Interviewer: What surface does the binder cover on this target, a glutaredoxin domain-containing protein from Spirochaeta thermophila?

Designer: A patch of loops with exposed hydrophobic side chains and backbone, bordered by charged helices. All structures and outcomes here are computed, so any statement about binding is a prediction, not a measurement.

Interviewer: The target sequence is: MAYEFTRFEGRDVPYKVTVYGLSTCGFCRRAVEFLKEHEIPFDYLEVDLLPREERLSLKASLANEFEVRVGFPFLVVEWPEGRREFRVGFIRADWEDLLL

The starting minibinder is: QDEEEEFLKIFKEILLEIVKNKKAKSWEDFREVFFNKVNAYWDSLQADLDDSEESKEKFRKKKAKMQEAFEKIMKEVEDLDDDEIIKFYKKQ

Structure prediction before any mutation:
Amino acid sequence: MAYEFTRFEGRDVPYKVTVYGLSTCGFCRRAVEFLKEHEIPFDYLEVDLLPREERLSLKASLANEFEVRVGFPFLVVEWPEGRREFRVGFIRADWEDLLL
Amino acid sequence: QDEEEEFLKIFKEILLEIVKNKKAKSWEDFREVFFNKVNAYWDSLQADLDDSEESKEKFRKKKAKMQEAFEKIMKEVEDLDDDEIIKFYKKQ
């Protein structure tokens, strides 16, 4: 499925960051501020602004790929060799360990 | 079955993930981490709602039960260390 992400630019890093969040989510805002603080480039999608069928399809896709119960913010990191990692919820130390 | 029981089951799974992966560095940090993960799940459920006022009202009524499940688990584990928590819930 094709979604309209908002792009946030930053410094060169060896990975690509995607964050799925909600427009009303406080921890999602904290996650966005964290990425901006560290100048990490990322694509951001506000899932609650999608039509319901697309929200459900997106959640199912994430759950199937990563075999987890989806929660927001949902972090996906893709490495140049194609490996994809995830984090559920914004835990500063957890994101630091993965991204820094 | 009971919405509270469903929350308890899911929140216990979240709790065990936090403990097994050493996501928290102190008790105060532990509560914040667990609360963060529980809210991540709550927001995921909110994203599933249709736009009807009936669905939104039903969801709002679940919040009290969600909060009760969170506090019940916090009370059950407040005096336990990581190994004791794992044994208490018997989940891998």
């Amino acid at each position: 499925m094709a979604y309209e992400f908002t792009r946030f630019e930053g410094r060169d890093v060896p990975y690509k960051v995607t964050v799925y969040g909600l427009s009303t989510c406080g921890f999602c805002r904290r996650a966005v501020e964290f990425l901006k603080e560290h100048e990490i480039p990322f694509d951001y999608l506000e899932v609650d602004l999608l039509p319901r069928e697309e929200r459900l399809s997106l959640k199912a896709s994430l759950a199937n790929e990563f075999e987890v119960r989806v929660g927001f913010p949902f972090l996906v990191v893709e490495w140049p060799e194609g490996r994809r990692e995830f984090r559920v919820g914004f835990i500063r130390a957890d994101w630091e360990d993965l991204l820094l | 079955q009971d919405e509270e029981e469903e929350f308890l089951k899911i929140f216990k799974e979240i709790l065990l993930e936090i403990v097994k992966n050493k996501k928290a560095k102190s008790w105060e940090d532990f509560r914040e981490v667990f609360f963060n993960k529980v809210n991540a799940y709550w927001d995921s459920l909110q994203a599933d709602l249709d736009d009807s006022e009936e669905s939104k009202e039903k969801f709002r009524k679940k919040k009290a039960k969600m909060q009760e499940a969170f506090e019940k688990i916090m009370k059950e584990v407040e005096d336990l260390d990581d190994d004791e928590i794992i044994k208490f819930y018997k989940k891998q």

Its second helix makes most of the contacts. What do the binder mutations V33N and S44G do?

Designer: The design ranks better and becomes the incumbent. N33 rests against target I91, as valine does. G44 keeps the backbone hydrogen bond to target K59 but gives up serine's other contacts, while binder D43 now reaches target F72. A smaller side chain may let the helix settle, though either mutation could be responsible.

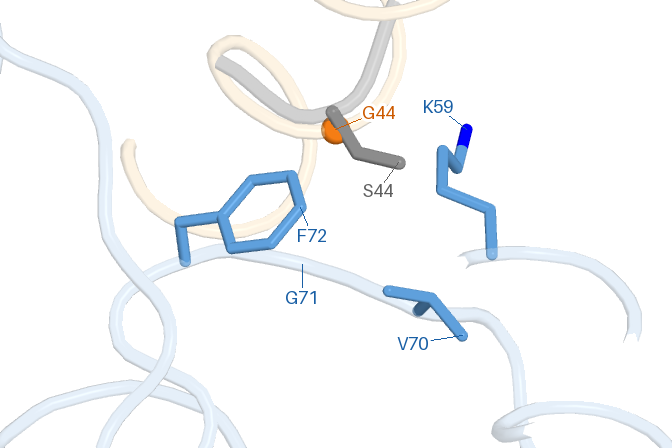
S44G near target K59, V70, G71 and F72, with the old side chain gray, the new one orange and target residues blue. Only one of the repeated predictions is pictured each time, with dashes for its possible hydrogen bonds; a bond that most other predictions lack is treated as absent in the text.

Interviewer: Now add D43N and A47V.

Designer: This ranks better again, and both carry forward. N43 gains a hydrogen bond to the backbone of target F72, plausibly because an amide can donate one where a carboxylate cannot. Binder V47 adds packing against the target's own V47 and R55.

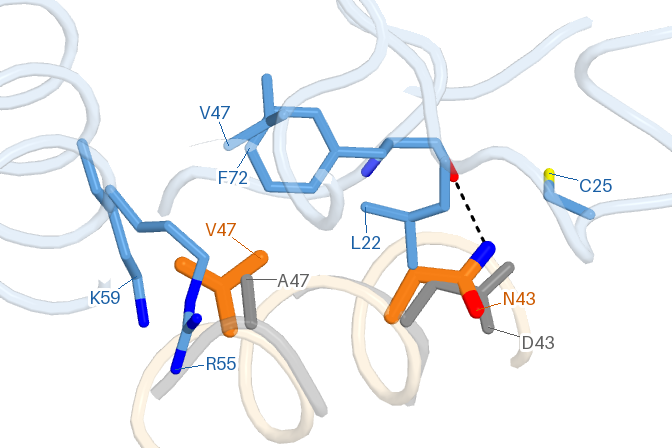
A47V and D43N among target L22, V47, R55 and F72.

Interviewer: How about A40M with D48E?

Designer: The ranking falls far below the incumbent. A40 lies against target G71 and forms a backbone hydrogen bond with target F72. Methionine loses both and meets target V88 and G89, suggesting it lacks room. E48 keeps the salt bridge to target K59.

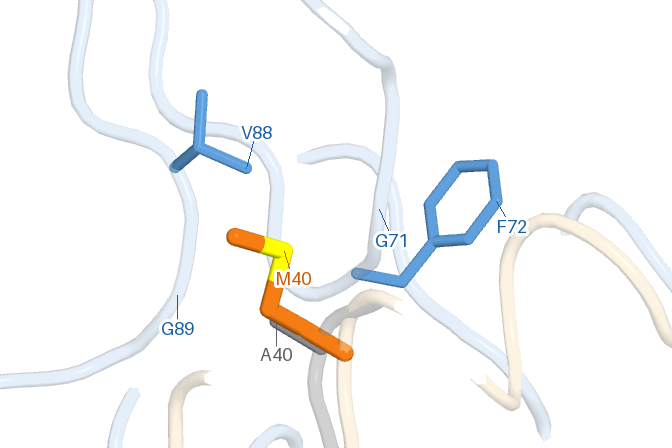
A40M beside target G71, F72, V88 and G89.

Interviewer: And N33F with D50L?

Designer: That ranks worse. F33 finds no partner beyond target I91. L50 moves from target R52 to target D48 and R55, and binder L49 loses its backbone hydrogen bonds to both arginines, which may be the cost.

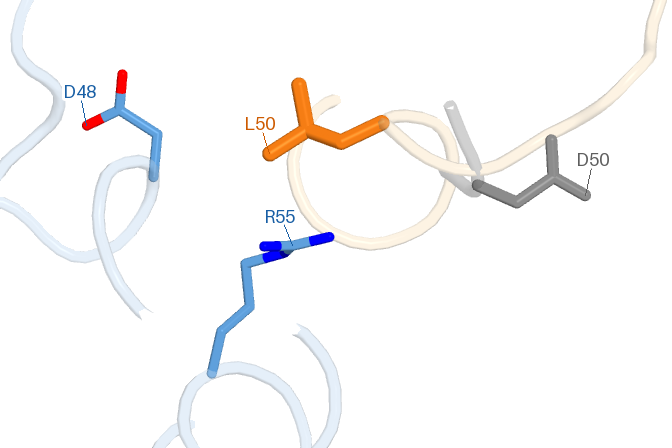
D50L near target D48 and R55, with the old binder laid onto the new pose.

Interviewer: What happens with F35Y and K37S?

Designer: The ranking holds about level, so the incumbent stays. Either aromatic ring at 35 sits against target F27. S37 loses lysine's hydrogen bond to the target V88 backbone and only grazes target I91, with no evident net penalty.

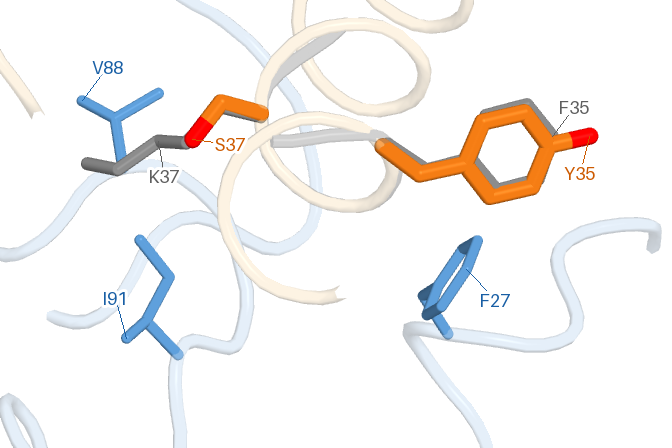
K37S and F35Y with target F27, V88 and I91.

Interviewer: N21K with N43F?

Designer: Little changes in rank. K21 turns a hydrogen bond with target D94 into a salt bridge. F43 trades the bond to the target F72 backbone for contact with target C25. Gains and losses may cancel.

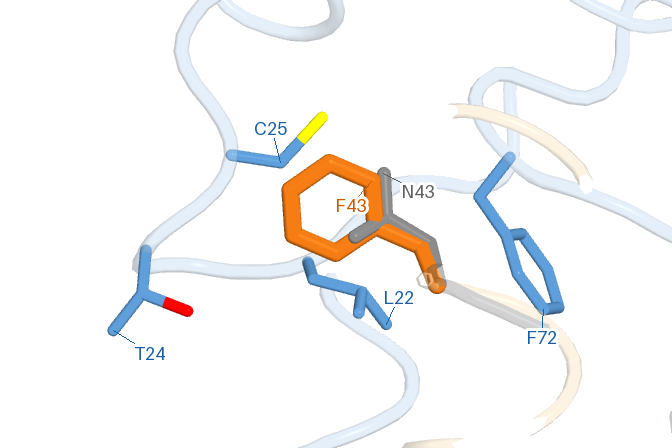
N43F near target L22, C25 and F72.

Interviewer: Where do I10W and L49F land?

Designer: They rank worse. W10, in the first helix, leans on target R69 just as isoleucine does. F49, in the loop after the second helix, loses the backbone bond to target R52, and binder V47 slips off target V47 and R55. The larger residue may disturb that end of the helix.

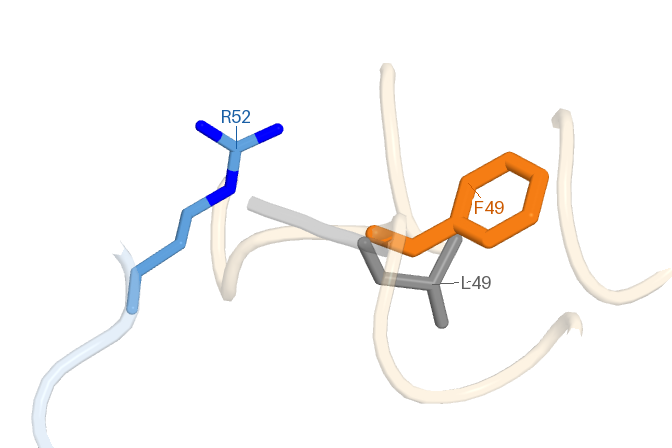
L49F beside target R52.

Interviewer: Take N33E and D51Q.

Designer: The design ranks worse than the incumbent. E33 still touches target I91 but brings negative charge near target D94, which loses its hydrogen bond with binder N21. Repulsion is a plausible cause, since neither residue at 51 holds a steady contact.

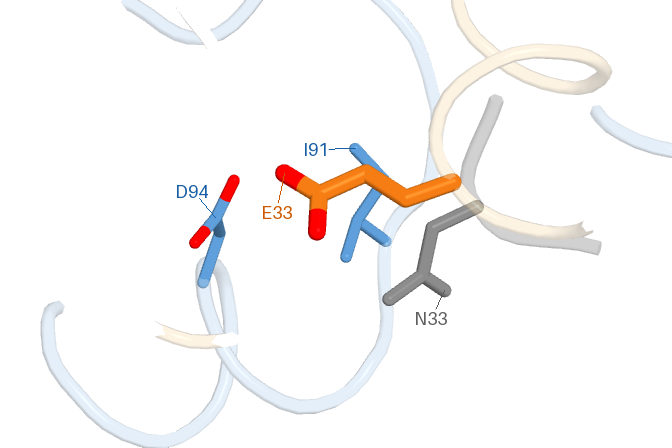
N33E with target I91 and D94.

Interviewer: What about two tryptophans, G44W and L49W?

Designer: Together they rank worse. W44 spreads over target K59, V70, G71 and F72, but W49 loses the backbone bonds to target R52 and R55. The added packing does not rescue the pair.

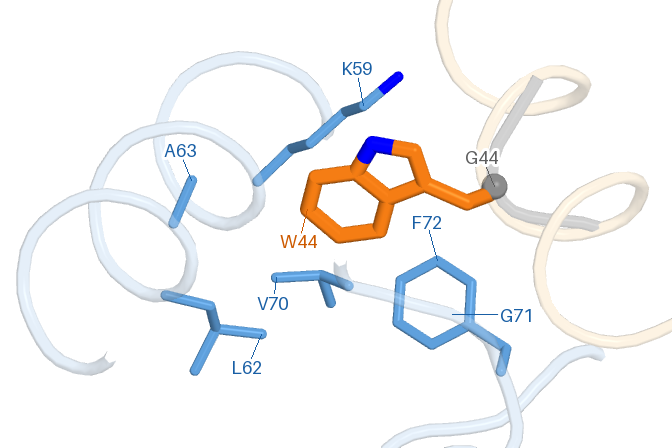
G44W against target K59, V70, G71 and F72.

Interviewer: And I10E with E32Q?

Designer: It is roughly a tie. E10 gains a salt bridge with target R69, while Q32, in the second helix, gives up one with target R30. One may offset the other.

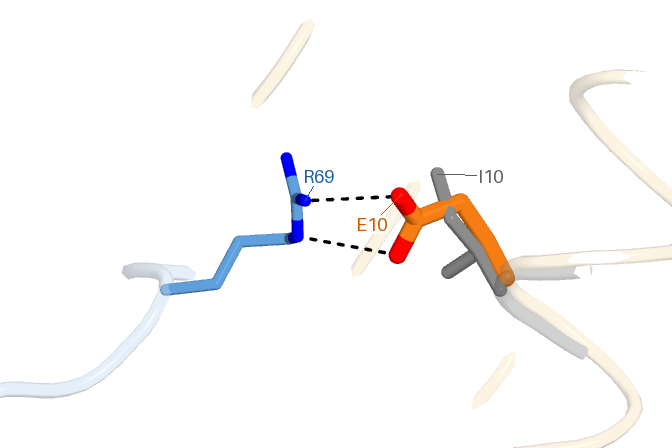
I10E beside target R69.

Interviewer: How do A40E and N43D fare?

Designer: Far worse, and the binder's placement is too uncertain to read contacts from. Earlier designs accommodate D43, so suspicion falls on A40E, which would put a larger, charged group where alanine meets the target backbone.

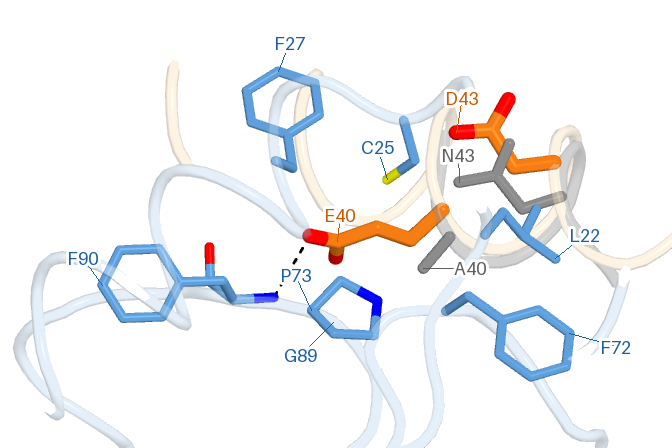
A40E and N43D in an uncertain pose near target L22, F27, F72 and G89.

Interviewer: Suppose G44S restores the serine, alongside L49A.

Designer: That ranks far worse. S44 regains hydrogen bonds to target K59 and the target V70 backbone, yet A49 loses its bonds to target R52 and R55, and binder D50 leaves target R52. Leucine may help shape this loop, though the serine could share the blame.

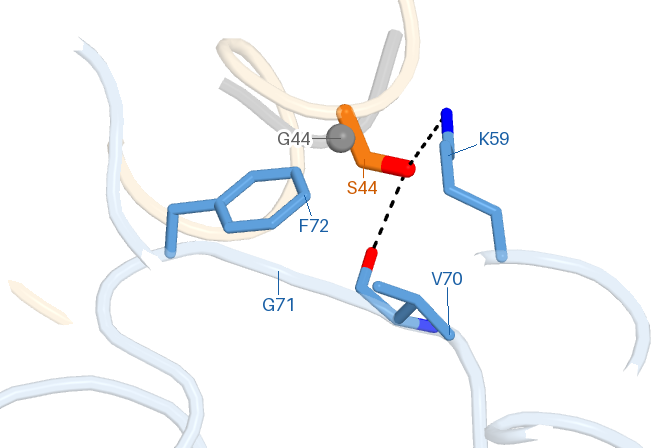
G44S near target K59, V70, G71 and F72.

Interviewer: K23E together with D48E?

Designer: The rank is essentially unchanged. E23, in the loop between the first two helices, loses the salt bridge to target D97 and approaches the like charge of target D94. E48 keeps its bridge to target K59 and adds packing there. This tolerance points to A40M as the likelier culprit in the earlier D48E pair.

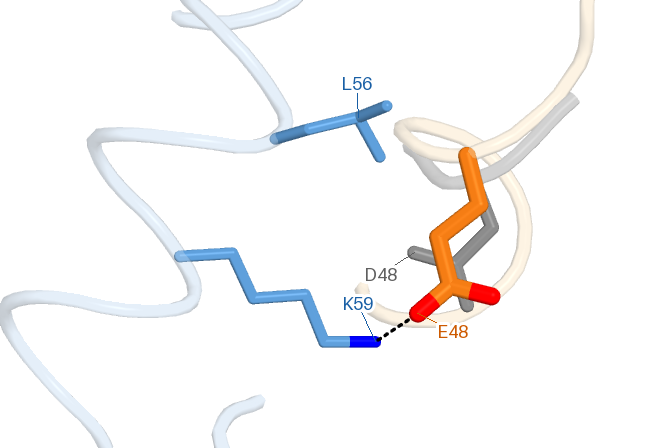
D48E with target L56 and K59.

Interviewer: What comes of N36A and D50Q?

Designer: The pair ranks better and makes a new incumbent. A36 keeps contact with target F27 but releases target F90. Q50 hydrogen-bonds to the backbone of target D48, and binder D51 gains a salt bridge with target R52. Those gains may outweigh the backbone bonds that binder D48 and L49 lose to that arginine.

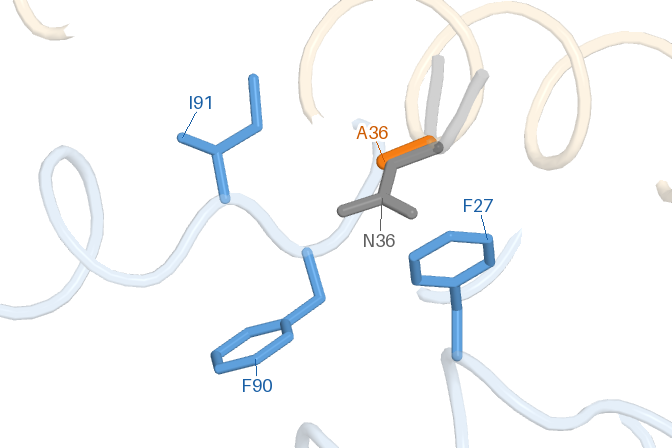
N36A near target F27, F90 and I91.

Interviewer: From there, N33L and L45F?

Designer: The ranking drops far below the incumbent. The local contacts don't explain it: 33 still meets target I91, and 45 still only brushes target K59. Elsewhere, binder K23 and E32 lose their salt bridges to target D97 and R30, hinting at a wider shift.

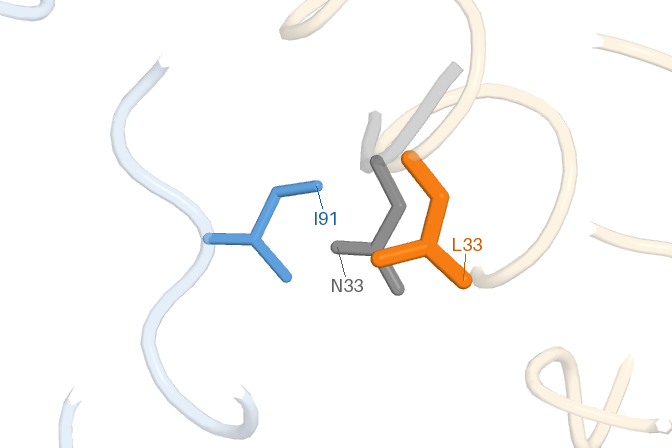
N33L beside target I91.

Interviewer: And A36Y with N43F?

Designer: This ranks worse. Y36 adds contact with target R30, F90 and I91, including a hydrogen bond to the arginine, while F43 again forfeits the bond to the target F72 backbone. Since N43F also appears in a level design, the tyrosine's bulk may be the problem.

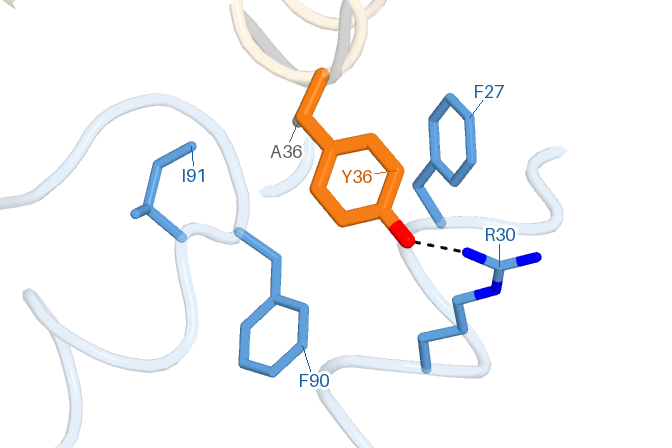
A36Y among target F27, R30, F90 and I91.

Interviewer: How about E32M and N33D?

Designer: They rank about even with the incumbent. M32 stays against target F27 without the bridge to target R30. D33 touches target I91 and, perhaps because it is shorter than glutamate, shows no close approach to target D94.

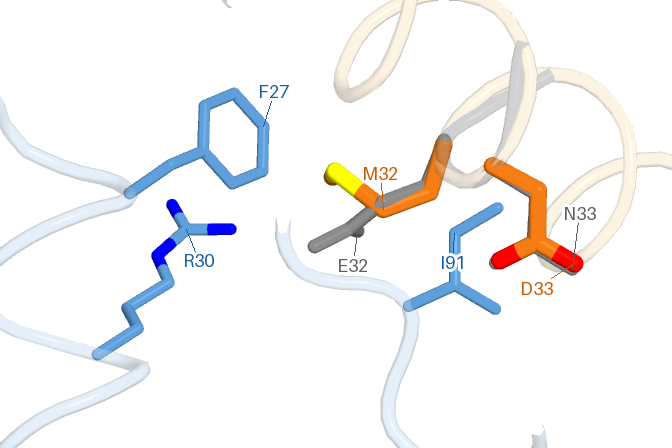
E32M and N33D with target F27, R30 and I91.

Interviewer: And K23E with E32I?

Designer: That design ranks far worse. E23 loses target A93 and D97, and I32 loses target F27 and R30. Each salt bridge is absent from some level design, so losing both may be what hurts, or isoleucine may suit this helix poorly.

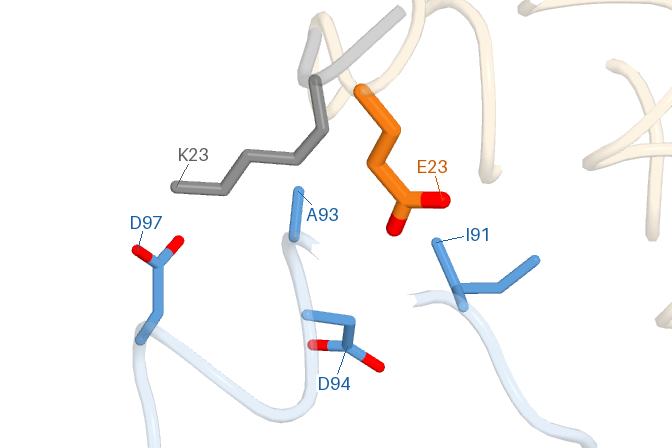
K23E near target I91, A93, D94 and D97.

Interviewer: Which design is best overall?

Designer: The one carrying V33N, N36A, D43N, S44G, A47V and D50Q. It ranks far better than the start, with a confidently predicted interface.

Its sequence is: QDEEEEFLKIFKEILLEIVKNKKAKSWEDFRENFFAKVNAYWNGLQVDLQDSEESKEKFRKKKAKMQEAFEKIMKEVEDLDDDEIIKFYKKQ

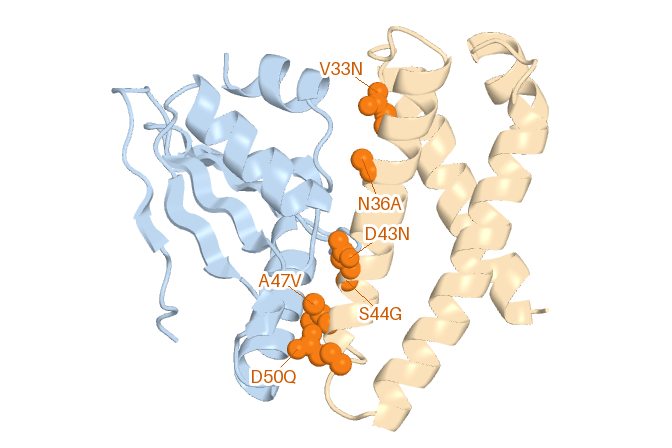
The whole final complex, with the target pale blue, the binder pale orange and side chains that differ from the start as orange spheres.

Interviewer: So what does this target want from a binder?

Designer: The predictions favor a helix lying close to the loop around target F72, with small residues at binder 36, 40 and 44. They favor an amide at 43 for the F72 backbone, valine at 47 over that ring, and an aromatic at 35 against target F27. Beyond the helix, they favor leucine at 49, glutamine at 50 for the target D48 backbone, and aspartate at 51 for target R52 and R55.

Around the rim, the best design pairs opposite charges: binder E13, K23, E32 and D48 with target R69, D97, R30 and K59, respectively.

The predictions disfavor larger residues at 40, replacing L49, and losing the bridges at 23 and 32 together. At 33, asparagine and aspartate fare better than longer side chains. Because the mutations come in pairs, these preferences remain inferences about each position.